Engineer: The target is an HTH merR-type domain-containing protein from the Patescibacteria group: MTTQQEQEQYLRRGRLLNQLERGNSISETDSAWFLGINTKTLNSWFHSGLLSPGRVVTSGGRGLGLINYNAEQLARAAVIQGLKRTPRYTGDDIRAALREPGYLSHYRDLIPAELHQMLGLTDKIS

The starting antibody Fv, with heavy (HC) and light (LC) chains each numbered sequentially, is: VH: QVQLLQSGAELVRPGSSVKISCKASGYTFTSYRMHWVKQRPGQGLEWIGQISPKFGTTHYNGNFRDKATLTADKSSSTAYMHLSSLTSEDSAVYFCARQFSFFYELAYWGQGTLVTVSA VL: DIQMTQSPASLSVSVGETVTITCRASENIGAKLIWYQQKQGKSPQLLVYAVSYLFDGVPSRFSGSGSGTQYSLKINSLQSEDFGSYYCQHNGLFRFTFGAGTKLEIK

Folding the sequences together gives this model.
Amino acid sequence: MTTQQEQEQYLRRGRLLNQLERGNSISETDSAWFLGINTKTLNSWFHSGLLSPGRVVTSGGRGLGLINYNAEQLARAAVIQGLKRTPRYTGDDIRAALREPGYLSHYRDLIPAELHQMLGLTDKIS
Amino acid sequence: QVQLLQSGAELVRPGSSVKISCKASGYTFTSYRMHWVKQRPGQGLEWIGQISPKFGTTHYNGNFRDKATLTADKSSSTAYMHLSSLTSEDSAVYFCARQFSFFYELAYWGQGTLVTVSA
Amino acid sequence: DIQMTQSPASLSVSVGETVTITCRASENIGAKLIWYQQKQGKSPQLLVYAVSYLFDGVPSRFSGSGSGTQYSLKINSLQSEDFGSYYCQHNGLFRFTFGAGTKLEIK
């Protein structure tokens, strides 16, 4: 990766985090990029109900429906990705884990650190 | 226009404490973290810590963990820093600063508060 | 922690000269480099972020460059209002490391 590409990715990540911290949602493409998740995978999780409903914005009829995700949904997607990488976790196990109150705090180590303060997740005492 | 207005200069005795205020205007107070920076006379800048006004959560430079306590009052859009057990080493100008973006580029600064600790 | 070594510590220059200030990080910091200006008796002001991007209102005579561990701030055709101290800073998540500063004085 070039120095210019590194700067551009750093600034792109910062702009997305600014929007999320202000309570705005970001596009499905930007969400996938931010999380390092395939866009089709993220879309599949949304439509299967694994990724719980948040703010949804769809374009007019000439494009595919555009899904936007807020910080909580991005954190949920990060947890799903981490749990799918965990041996012995079935889809039912993942769905059960995601229904537990406070699951974001429980799985905070699977969530990008930048999202912790936006979501009120408690930092470890340093 | 973003403005940060700090409380006035303090002259205090060793062993006492002081609470500095930083009143924010021109933006949504809870949408941005507030940072605090120390500058001793003739010396450089030293980061103290930051607070999320929305959640009250904090992160400190380890050198200040037992010295500074950061709080925020959403209703008055005011951030506070409490300094305890003051010594002459705490004599400095203290700034509050708001980040420009998520990555802590400190674009907006208060005017500074001089704290003088003397016997 | 990342150490930021800034040089020179001070510099005497005349209006109209070109000045270069350097900052060296103890490890690769990539795009996480910021420059501040502080005039005597005033608050610091953001000049440059992400190595080379000028903050709003900063004159184009200022430019930042560098990568890896070596970074520079250049001031072309120095103006009288440019005298003061300059600080580099690494801005990692939840960590701030300032250089010791460079004082720019009138020759």

Analyst: All structures and binding effects here are computed, not measured.

Engineer: Do HC F102→M and LC A50→G together help or hinder binding?

Analyst: They are predicted to hinder it. HC F102 lies against target L17, E21, E114 and M118, while LC A50 touches Y10 and L11. The variant has no reliable pose, so its contacts are unknown. Losing either the ring or the methyl could loosen the fit.

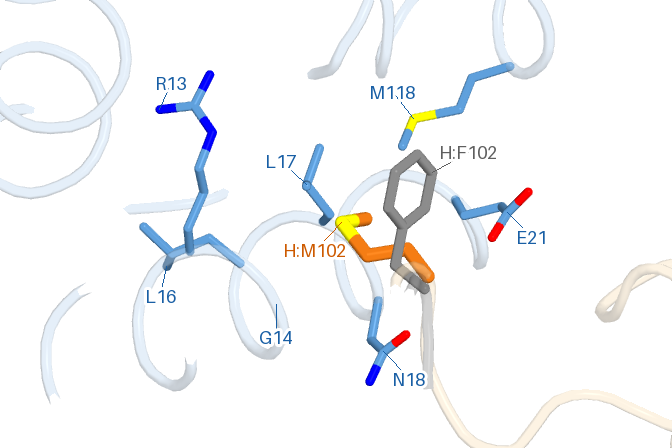
HC F102→M, overlaid on the earlier pose near target L17, N18, E21 and M118, with the old side chain gray, the new one orange and target residues blue. Dashes in these pictures mark polar contacts in a single prediction; some don't hold up in repeat predictions, and the text doesn't count them.

Engineer: What does LC F94→Y do to target engagement?

Analyst: It probably strengthens it, and this becomes the incumbent. The CDR-L3 phenylalanine only grazes target Q117. Tyrosine rests against it and hydrogen-bonds to the A113 backbone, although HC F55 loses target L119 and G120. The closer fit may help, but the bond's own worth is unclear.

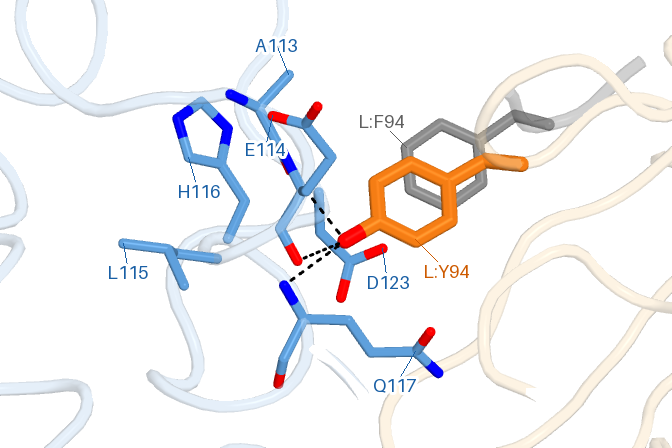
LC F94→Y beside target A113 and Q117.

Engineer: Does HC Q99→E with LC Y94→F outperform the incumbent?

Analyst: No, it is predicted to underperform badly, with no dependable pose. The LC reversion removes the hydroxyl that bonds to target A113. HC Q99 sits at the edge of target E21, so glutamate there could bring like charges together. This round cannot separate the two effects.

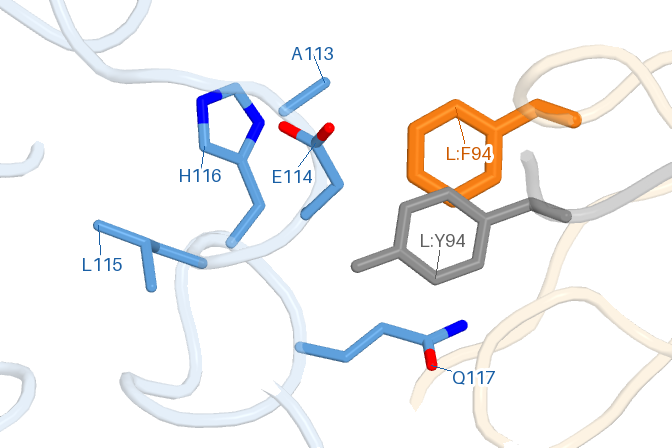
LC Y94→F near target A113 and Q117.

Engineer: What is your verdict on HC S31→P?

Analyst: Neither help nor hindrance, as modelled, so serine stays. It brushes target R22, and proline merely brushes E21, which suggests neither contributes much. LC Y94 also loses its bond to target A113 without evident cost.

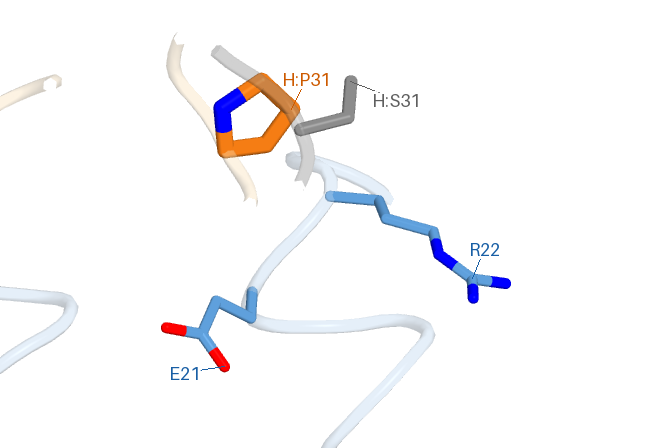
HC S31→P near target E21 and R22.

Engineer: Predict the consequence of LC A31→Y.

Analyst: Probably weaker engagement. This CDR-L1 alanine nestles against Q7 and Y10 on a target helix. Tyrosine yields no trustworthy pose, and my inference is that its ring is too large for the space.

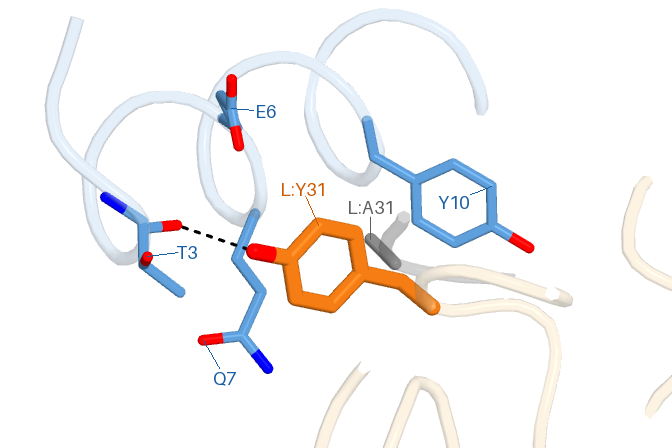
LC A31→Y near target Q7 and Y10.

Engineer: Does HC S31→D with LC A31→V beat the incumbent?

Analyst: Yes, it is predicted to bind better, and both mutations carry forward. HC D31 settles against target R22, which serine hardly reaches, and their opposite charges may help. LC V31 keeps target Q7 and Y10 and adds E6, plausibly filling space without crowding. Either could supply the gain.

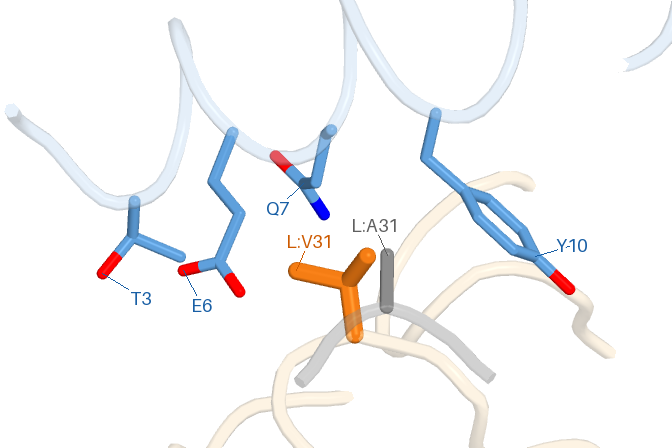
LC A31→V beside target E6, Q7 and Y10.

Engineer: Are LC S52→Q and Y53→I a help, a hindrance or neither?

Analyst: A predicted hindrance. In CDR-L2, glutamine keeps serine's hydrogen bond to target Q7 and adds packing there. Isoleucine retains target L11 but gives up tyrosine's contact with Q7. HC E105 gains a bond to target Y10, yet the pair loses out, perhaps because a flat ring covers this helix better.

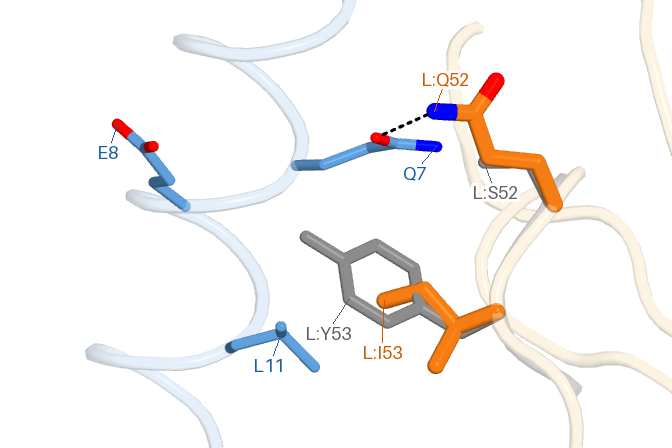
LC S52→Q and Y53→I near target Q7 and L11.

Engineer: What should I expect from LC V31→A with LC V51→T?

Analyst: Probably much weaker engagement. Alanine loses valine's contact with target Y10 and only skims E6 and Q7. Position 51 scarcely reaches Q7 with either residue. New contacts, HC E105 to target Y10 and LC S67 to T3, don't compensate. Lost packing is a plausible cause, but threonine might also disturb its loop.

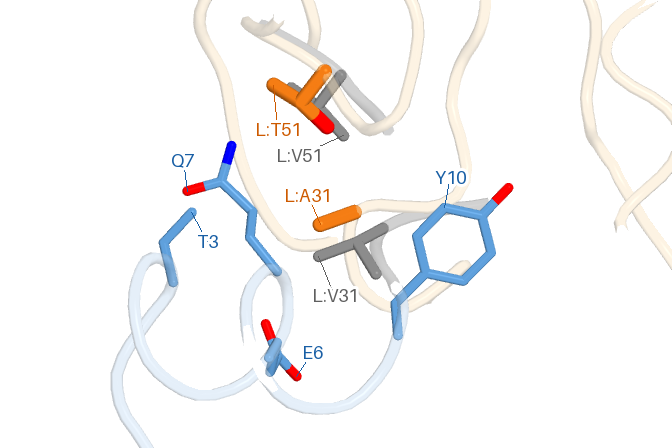
LC V31→A and V51→T near target E6, Q7 and Y10.

Engineer: Does LC G30→V with LC Y53→E outperform the incumbent?

Analyst: No, its predicted binding is far worse. Valine meets target E6 more fully than glycine, and glutamate hydrogen-bonds to Q7 while still touching L11. The previous round's HC E105 and LC S67 contacts recur, and HC D31 leaves target R22. A charge beside hydrophobic L11 may be costly, or the loop may need glycine's flexibility.

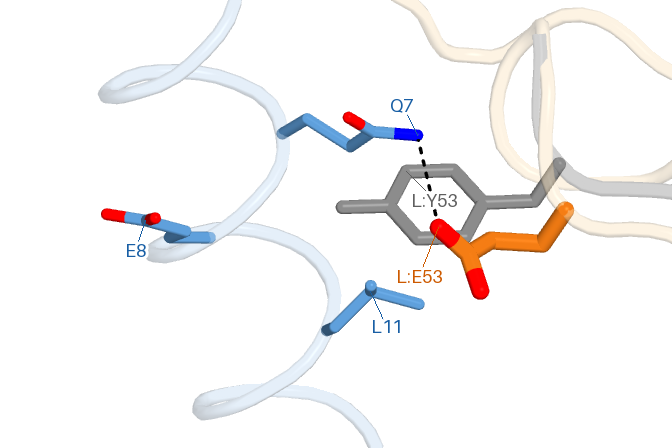
LC Y53→E near target Q7, E8 and L11.

Engineer: Help or hindrance for HC R33→Y?

Analyst: A hindrance, by prediction. This CDR-H1 arginine forms a salt bridge with target E21 and a hydrogen bond with Q117. Tyrosine touches both and hydrogen-bonds to E21, but cannot pair charges with it, which likely explains the drop. HC F102 also loses target E21, while HC T57 gains a backbone bond to Q117.

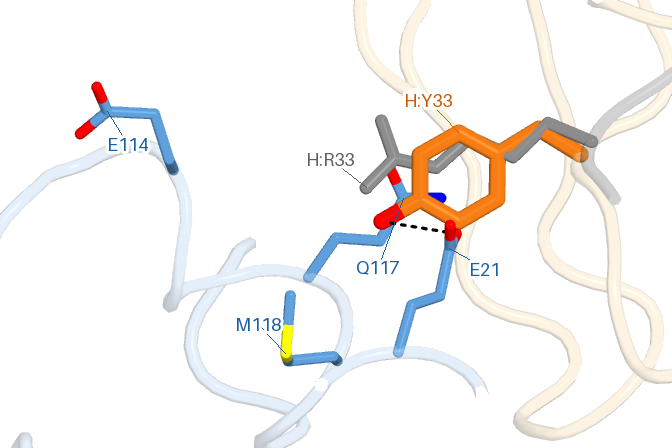
HC R33→Y beside target E21 and Q117.

Engineer: Predict the consequence of HC F103→V with HC Y104→I.

Analyst: Probably much stronger engagement, making this the incumbent. In CDR-H3, F103 spans target Y10, R13, G14 and L17, whereas valine touches only Y10. Neither residue at 104 makes lasting contact. HC F102 gains packing against target G14 and N18 while losing E114, and HC T57 adds a backbone bond to Q117. Less bulk may let F102 seat better, though neither mutation can take sole credit.

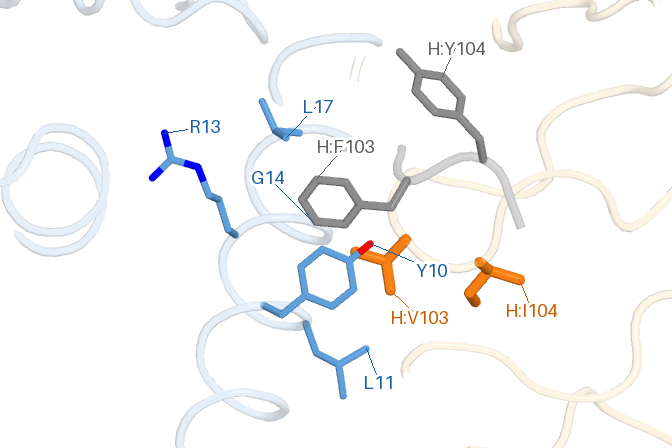
HC F103→V and Y104→I near target Y10, G14 and L17.

Engineer: Does HC T57→S with HC V103→D do better than that?

Analyst: No, it is expected to underperform. Serine keeps some of threonine's hydrogen bonding to target Q117, but loses the bond to its backbone and the contact with T122. Aspartate extends beyond target Y10 to L11 and G14, putting a charge on a largely nonpolar patch. HC F102 loses target G14, and HC Q50 loses its bond to Q117. Either mutation could be responsible.

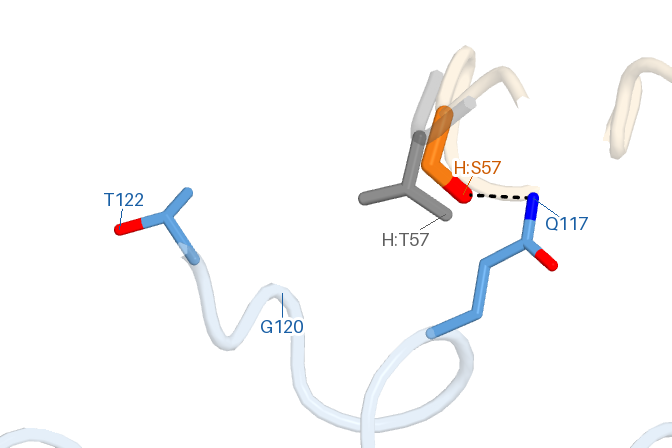
HC T57→S near target Q117 and T122.

Engineer: Your verdict on HC R33→Y with LC V31→I?

Analyst: A predicted hindrance. Isoleucine touches the same target residues as valine: E6, Q7 and Y10. Tyrosine bonds to the target M118 backbone but forfeits the E21 salt bridge. CDR-H2 contacts also shift, with HC K54 and T57 losing bonds to target E21 and Q117, respectively. Since R33→Y alone fares worse earlier, it is the likelier cause.

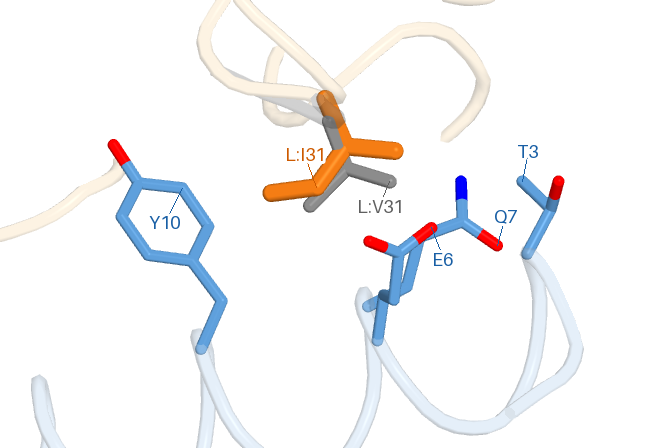
LC V31→I beside target E6, Q7 and Y10.

Engineer: What follows for engagement from LC Y94→F alone?

Analyst: Probably no change, so tyrosine stays. Phenylalanine still rests on target A113, but without the hydrogen bond or the Q117 contact. The hydroxyl therefore seems dispensable in this design. That points toward HC Q99→E in the third round's large drop, though the surrounding sequence differs.

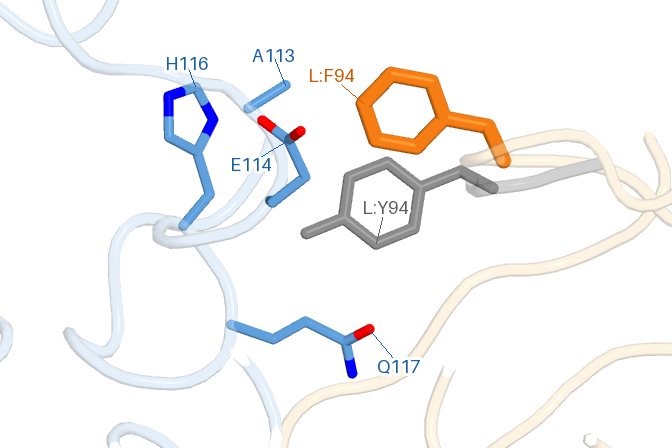
LC Y94→F beside target A113 and Q117.

Engineer: Does HC Q50→S outperform the incumbent?

Analyst: No, the prediction is weaker binding. This CDR-H2 glutamine hydrogen-bonds to target Q117, which the shorter serine hardly reaches. HC T57 gains contact with target G120 but loses bonds to Q117, and HC F102 loses G14. Glutamine's reach seems to support a wider polar network.

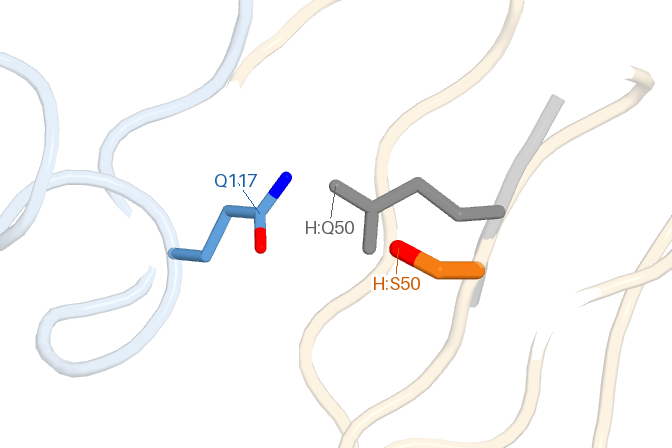
HC Q50→S near target Q117.

Engineer: Which design comes out best overall?

Analyst: The one carrying HC S31→D, F103→V and Y104→I with LC A31→V and F94→Y. It has a confidently modelled interface and is predicted to bind far better than the start: VH: QVQLLQSGAELVRPGSSVKISCKASGYTFTDYRMHWVKQRPGQGLEWIGQISPKFGTTHYNGNFRDKATLTADKSSSTAYMHLSSLTSEDSAVYFCARQFSFVIELAYWGQGTLVTVSA VL: DIQMTQSPASLSVSVGETVTITCRASENIGVKLIWYQQKQGKSPQLLVYAVSYLFDGVPSRFSGSGSGTQYSLKINSLQSEDFGSYYCQHNGLYRFTFGAGTKLEIK

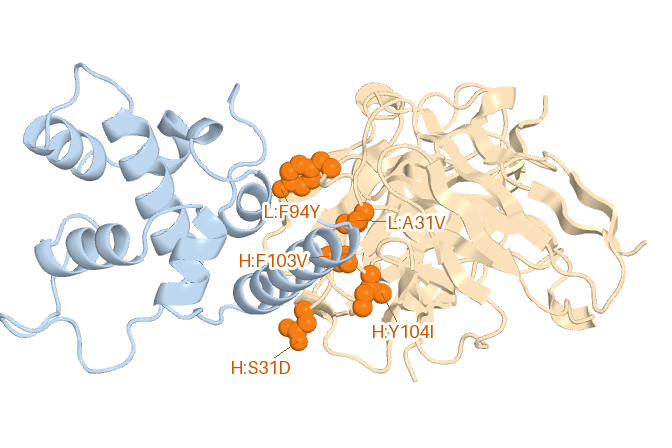
The final complex, with the target pale blue, the binder pale orange and side chains that differ from the start as orange spheres.

Engineer: So what does this target want from a binder?

Analyst: The predictions favor a positive charge at HC 33 facing target E21, and polar side chains that reach target Q117, with glutamine at HC 50 and threonine at HC 57. They favor keeping the HC F102 ring across target G14, L17, N18 and M118, next to compact, nonpolar HC V103 and I104.

Along target E6, Q7, Y10 and L11, they favor modest hydrophobic bulk at LC 31, with A50, S52 and Y53 retained. At LC 94, either aromatic serves in the final design. Many of these preferences come from paired mutations and remain tentative.

They disfavor tyrosine at LC 31 or HC 33, shortening HC Q50 and, less certainly, acidic residues at HC 99, HC 103 or LC 53. Extra contacts alone do not promise better predicted binding.